Target sequence: MPLYTVSTFNPIPQDKKQIIAKGITDTHCEITGAPAQFVQVLFFHGIKINKKQIAYVTGSIRSGRDASTKNKIITGFKEVIVNAIVTKQTNDSIGPERVSVVLQDVPAKWAIEGGAIMPEPGQEAEWLEKYAN

Starting binder sequence: QKKPRIIIIDLPLERETVIKYAEEQLKKSKKHPGFPQAKELFKEFKENPDDSDDAMIKFMERFVFLLRNYQ

Co-folded model of the target and the binder:
């Protein structure tokens, strides 16, 4: 964990999905210090939401991160998605307000990675030495 | 080698497609430690007539989470 879901009405082109998934992963890891191998990104399309929104992101993250950390994640994800989807040629007026991001806490003990219960935030290095052989 | 692993799954959010995807994933994941919970979650999803986007997203998020890769 985390698991991030990006949902849109139209399918995102494959090259842009790669950019978004990498940007989400990099943003999460830079802000939290978590290993990139814990991050999964899932895409859906065909959602029936407010058409003024360009994307809806949901995230399940390990409990124990404060509001400042979560806000940095939310802000960073909005910029990643806008920069990947919006081009200067067509939609200069579309900004991060057109991306919705909702985060949900999940206790680490409810998550399994590599057959082992996930570490609490900040305990990843010892966990990786023990279980990620 | 600790290269980032980016998993990309992209599905049309349609009930029949979600069901087909889940059936295929359960078939491949019988030895996964999350298989019993994922199978039960899928049964509950199939029995619930709620076709909303939110219901399908919640199911898929939980289902994918239960079947994360392990070694």
């Amino acid at each position: 964990m985390p698991l991030y879901t990006v949902s849109t009405f139209n399918p995102i082109p494959q090259d842009k999905k790669q950019i978004i998934a990498k940007g989400i992963t990099d943003t999460h890891c830079e802000i939290t210090g978590a290993p990139a191998q814990f991050v999964q990104v899932l895409f859906f399309h065909g959602i029936k939401i407010n058409k003024k929104q360009i994307a809806y992101v949901t995230g399940s993250i390990r409990s124990g991160r404060d509001a400042s950390t979560k806000n940095k994640i939310i802000t960073g994800f909005k910029e990643v998605i806008v920069n990947a989807i919006v081009t200067k040629q067509t939609n200069d007026s579309i900004g991060p307000e057109r991306v919705s991001v909702v985060l949900q806490d999940v206790p680490a003990k409810w998550a399994i990675e590599g057959g082992a219960i996930m570490p609490e935030p900040g305990q990843e290095a010892e966990w990786l030495e023990k279980y990620a052989n | 080698q600790k290269k980032p692993r980016i998993i990309i799954i992209d599905l049309p959010l349609e009930r029949e497609t979600v069901i087909k995807y889940a059936e295929e994933q359960l078939k491949k994941s019988k030895k996964h430690p999350g298989f019993p919970q994922a199978k039960e979650l899928f049964k509950e999803f199939k029995e619930n007539p709620d076709d909303s986007d939110d219901a399908m997203i919640k199911f898929m998020e939980r289902f994918v989470f239960l079947l994360r890769n392990y070694q």

The target is a tautomerase family protein from Gammaproteobacteria. The 71-residue minibinder lays its first strand along target residues 40 to 45, making backbone hydrogen bonds to Phe43 and His45, while its third helix reaches target Leu3, Thr5 and Phe44. All structures and effects on binding here are computed, not measured. Each variant is compared with its parent, the best design so far.

I7L changes a binder strand residue that rests against target Gln40. The predicted interface is about as good as the parent's, so Ile7 stays. Leu7 makes a backbone hydrogen bond to target Val41, which needs no particular side chain.

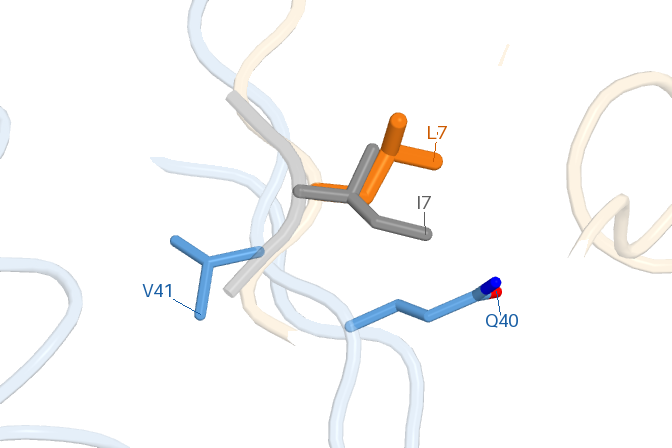
I7L near target Gln40 and Val41, with the old side chain gray, the new one orange and target residues blue. Only one of the repeated predictions is pictured each time, with dashes for its possible hydrogen bonds; the text follows the consensus of the predictions, so the two can differ.

In L13I/D53N/Q71L, binder Leu13 starts against target Phe44 and Ile47, Asp53 hydrogen-bonds to the target Lys48 backbone, and Gln71 grazes target Gly114. With these substitutions, predicted affinity is essentially unchanged, and the parent stands. Ile13 preserves leucine's contacts, while Asn53 loses the hydrogen bond, apparently at little net cost.

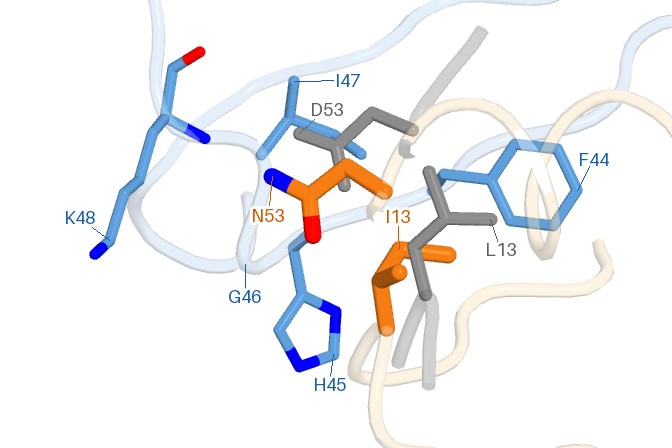
L13I and D53N beside target residues Phe44 to Lys48.

V64I enlarges a binder helix residue touching target Leu3. Adding it should make little difference to binding, and it is not kept. Ile64 meets target Leu42 instead, plausibly trading one hydrophobic contact for another.

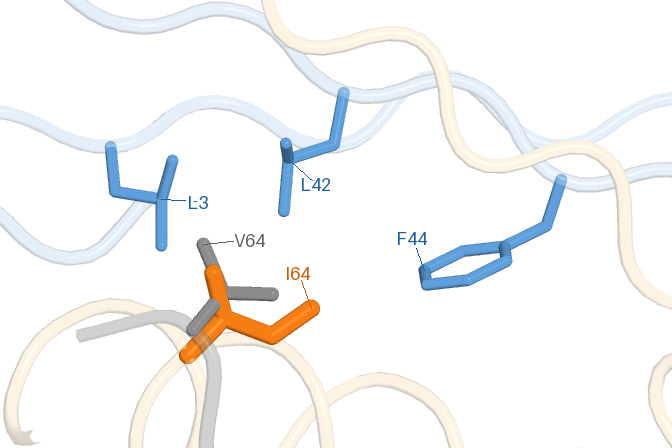
V64I with target Leu3, Leu42 and Phe44.

D10E/P12K/L13A alters binder Asp10, salt-bridged to target Lys17; Pro12, against target His45; and Leu13, against target Phe44 and Ile47. Predicted binding strengthens, making this the parent. The new residues keep those partners, but the binder shifts: its Ile9 gains a backbone hydrogen bond to target Val41, and its Val18 reaches target Phe44. Better strand pairing may explain the gain, though no single substitution can be credited.

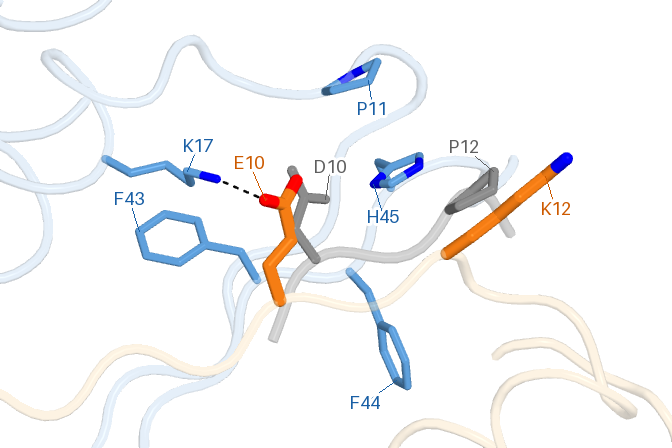
D10E and P12K with target Lys17, Phe43 and His45.

I57K puts a charge where binder Ile57 touches target Phe44 and Ile47. Modeling suggests that affinity holds steady, so the parent remains. Lys57 still lies against Phe44 and hydrogen-bonds to target Ser7, perhaps offsetting the lost Ile47 contact.

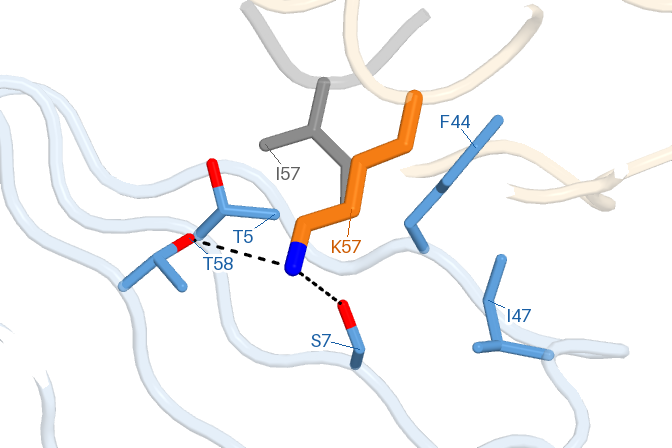
I57K among target Ser7, Phe44 and Ile47.

I7N makes the binder residue beside target Gln40 polar. Binding is predicted to be better than the parent's, and Asn7 is carried forward. The binder shifts, and the new amide hydrogen-bonds to the backbone of target Gln37 and Val39. Neither isoleucine nor leucine has a side chain able to do this, which likely explains the advantage.

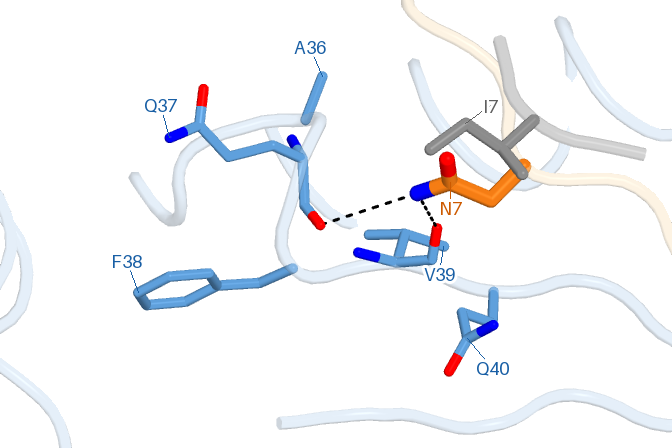
I7N alongside target Gln37, Val39 and Gln40.

L11F replaces binder Leu11, which touches target Phe44 and pairs with the Phe43 and His45 backbone. The predicted interface is worse, so leucine stays. Phe11 adds contact with target Leu42, but binder Ala13, Val18 and Met56 all lose Phe44. The larger ring probably crowds its neighbors away.

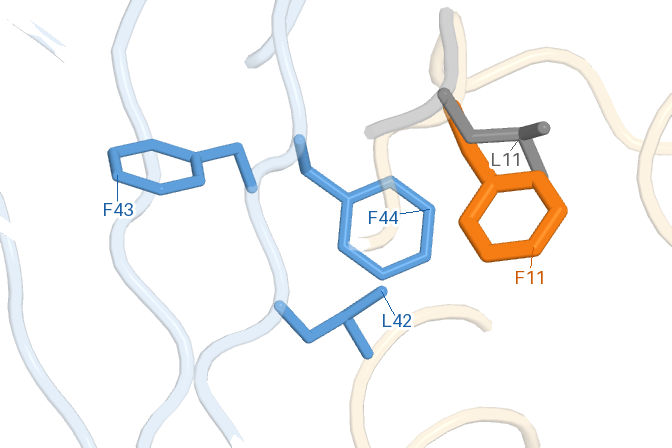
L11F against target Leu42, Phe43 and Phe44.

I8N/A13Y changes binder Ile8, nestled among target Gln18, Ala21 and Phe43, and Ala13, beside target Phe44 and Ile47. Expected affinity falls sharply, and the pair is dropped. The model finds no reliable placement for the binder. An amide in a largely nonpolar spot or a bulky tyrosine at the strand's end could be responsible.

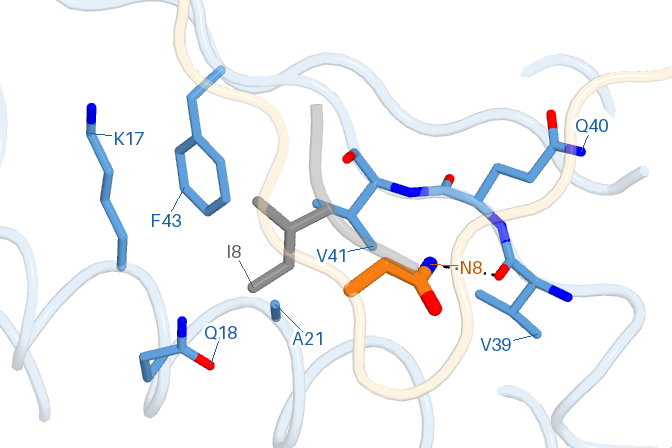
I8N near target Gln18, Ala21 and Phe43.

I57K/N69P revisits binder Ile57, against target Phe44 and Ile47, and changes Asn69, which only brushes target Glu113. Together they should make binding much tighter, and both enter the parent. The binder settles differently, with Lys57 bonded to target Ser7, Pro69 against target Gln40 and Leu66 reaching target Ala116. Proline may steady the binder's tail. I57K alone was neutral, but that was before Asn7, so the credit cannot be divided.

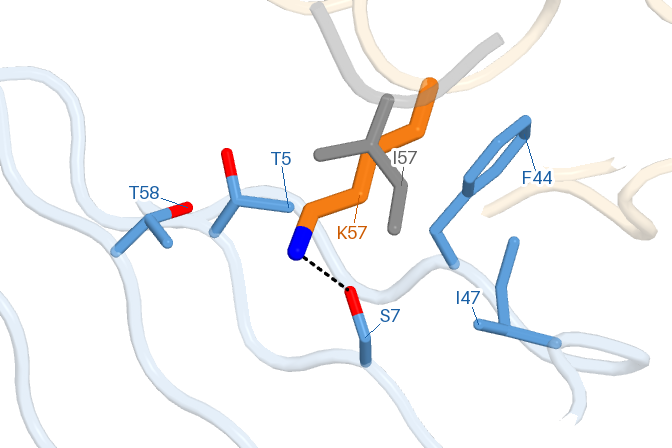
I57K with target Ser7, Phe44 and Thr58.

K12L/E61Q removes two binder charges: Lys12 lies against target His45, and Glu61 hydrogen-bonds to target Thr5 and Thr58. Predicted binding weakens greatly, and the parent is retained. Leu12 still meets His45, but Gln61 keeps only the Thr58 bond, and binder Lys57 loses target Ser7. Disruption of this polar network is a plausible cause, although Leu12 may contribute.

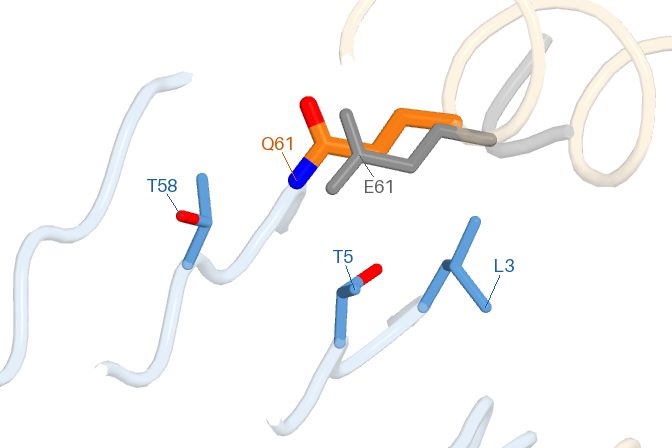
E61Q with target Leu3, Thr5 and Thr58.

I9Q/E10L swaps polarity along the binder strand, where Ile9 touches target Leu42 and Glu10 forms the salt bridge with target Lys17. Modeling suggests a large loss of affinity, so neither is kept. No dependable binding arrangement emerges. Each substitution probably mismatches its partner, offering an amide to a leucine and a hydrocarbon to a lysine.

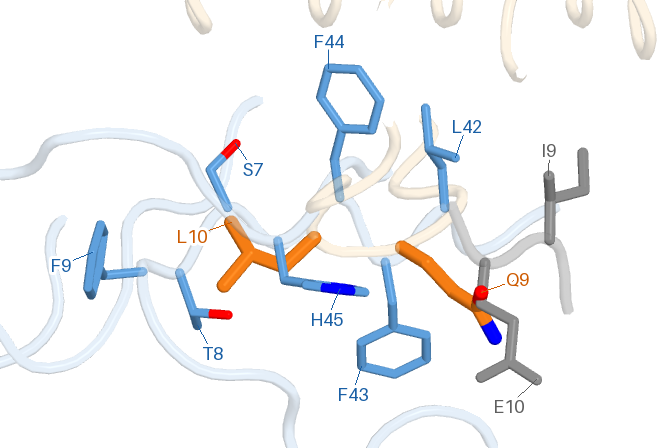
I9Q and E10L overlaid on the parent's pose, near target Leu42 to His45.

A13I/K57M changes binder Ala13, next to target Phe44 and Ile47, and Lys57, bonded to target Ser7. Computed binding is far worse than the parent's, and the variant is discarded. Met57 touches Phe44 and Ile47 but loses the Ser7 bond, while binder Val18 and Met56 leave Phe44. Ile13 was tolerated earlier, as was a nonpolar residue at 57, so the penalty may depend on the combination or the shifted pose.

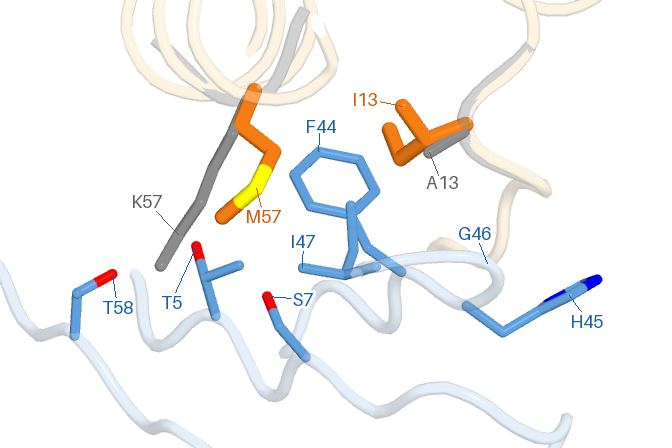
A13I and K57M around target Ser7, Phe44 and Ile47.

L11F/M60V alters two binder residues touching target Phe44, with Met60 also reaching target Leu42. The predicted interface is much poorer, leaving the parent in place. Both new residues contact Leu42 and Phe44, yet binder Met56 again loses Phe44. This fits the crowding inferred for Phe11 alone; valine's share is unknown.

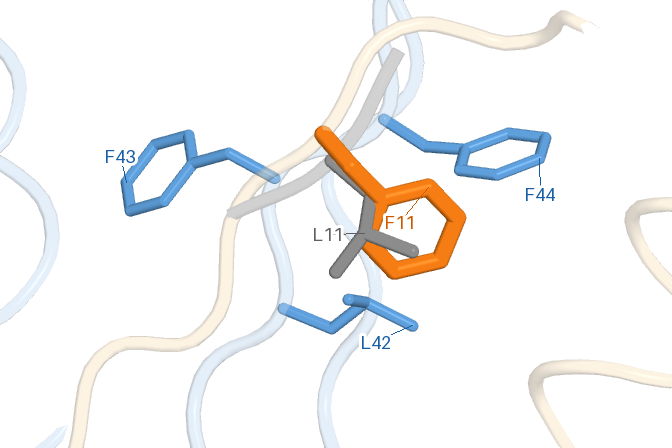
L11F beside target Leu42 and Phe44.

In R5Q/M60L/F65A, binder Arg5 skims target Ala36 and Gln37, Met60 covers target Leu42 and Phe44, and Phe65 contacts target Met1, Val106 and Met118. With all three changed, predicted affinity is lower, and none is adopted. Gln5 remains peripheral and Leu60 keeps its partners, but Ala65 has no lasting contact. The vacated hydrophobic patch is the likeliest cost.

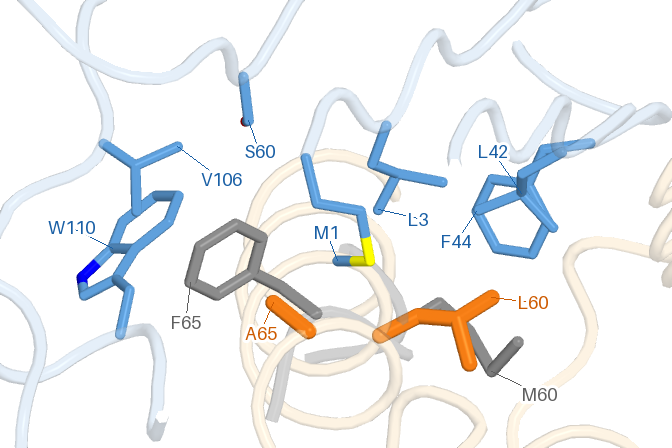
M60L and F65A with target Met1, Leu42, Phe44 and Val106.

E10K/L66A/R68P changes binder Glu10, paired with target Lys17; Leu66, against target Gly115 and Ala116; and Arg68, against target Met1 and Gly114. The combination should weaken binding severely, and it is set aside. The binder's position becomes uncertain. Repulsion between Lys10 and target Lys17, lost packing and a proline-constrained backbone are all possible causes.

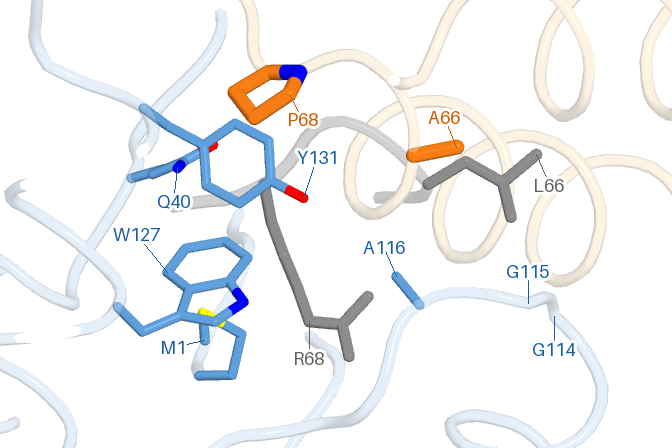
L66A and R68P near target Met1, Gly114, Gly115 and Ala116.

Q37K/F65L replaces binder Gln37, touching target Gly115, and Phe65, in the patch around target Met118. Predicted binding grows stronger, and this becomes the parent. Lys37 meets target Ile117, Leu65 contacts target Leu3, Ser60 and Met118, and binder Arg62 gains a hydrogen bond to the target Pro119 backbone. Leucine may fill space that alanine left empty while fitting better than phenylalanine, though Lys37 could also drive the gain.

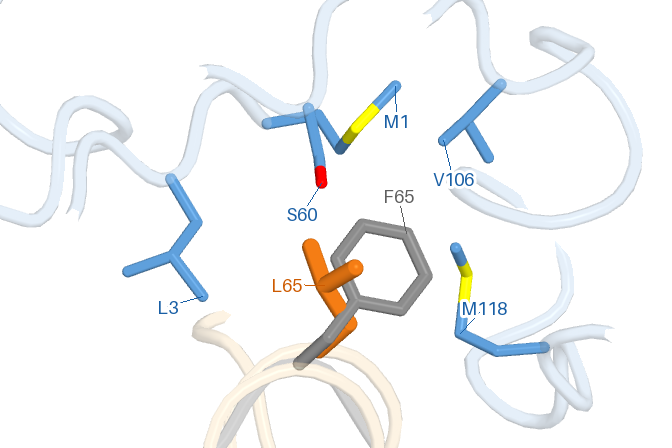
F65L among target Leu3, Ser60 and Met118.

K12P/Q71N restores the binder's original proline where Lys12 touches target His45, and shortens Gln71, which grazes target Gln37 and Phe38. Modeling suggests a loss of affinity, so the parent stays. Pro12 still touches His45, Asn71 makes no stable contact, and binder Arg62 loses target Pro119 and Glu120. Proline generally suits strands poorly, but the local contacts do not explain the result.

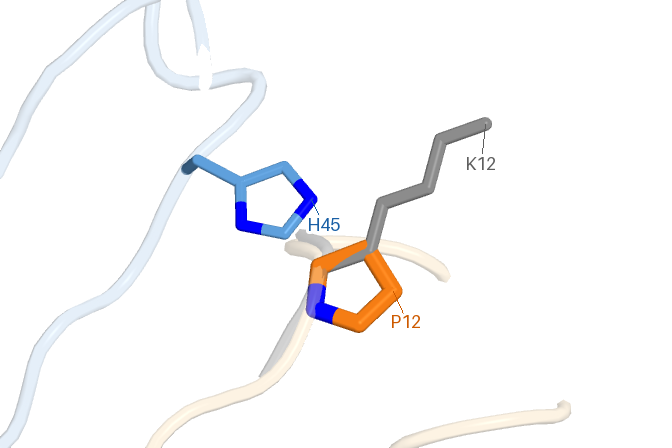
K12P beside target His45.

The best design carries I7N/D10E/P12K/L13A/Q37K/I57K/F65L/N69P and is predicted to bind far better than the start, with a confidently modeled interface.

Final binder sequence: QKKPRINIIELKAERETVIKYAEEQLKKSKKHPGFPKAKELFKEFKENPDDSDDAMKKFMERFVLLLRPYQ

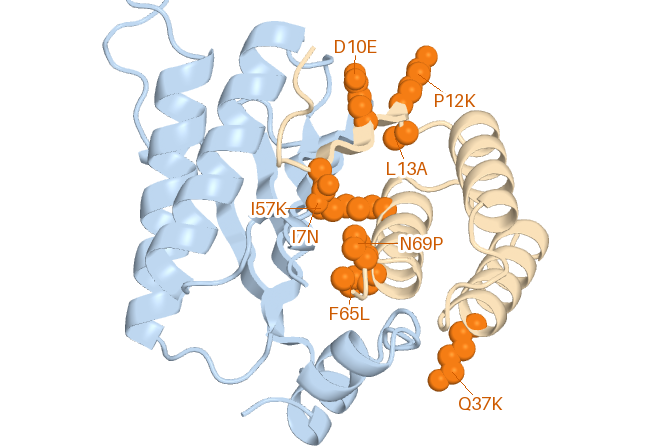
The final complex, with the target pale blue, the binder pale orange and side chains that differ from the start as orange spheres.

The predictions favor a binder strand paired with target Val41, Phe43 and His45. Along it, they favor asparagine at binder position 7 to bond with the target backbone, hydrophobic residues at 8 and 9, an acid at 10 facing target Lys17, and leucine at 11. The best design follows these with Lys12 and a small Ala13, and gathers its Val18, Met56 and Met60 around target Phe44.

On the binder's third helix, the favored pattern is Lys57 and Glu61 bonding to target Ser7, Thr5 and Thr58, and a medium hydrophobic residue at 65 against target Leu3 and Met118, with Pro69 following in the tail. The clearest thing to avoid is phenylalanine at 11. The predictions also disfavor polar residues at 8 or 9, loss of the acids at 10 or 61, and alanine at 65, although each of these appears only alongside other substitutions.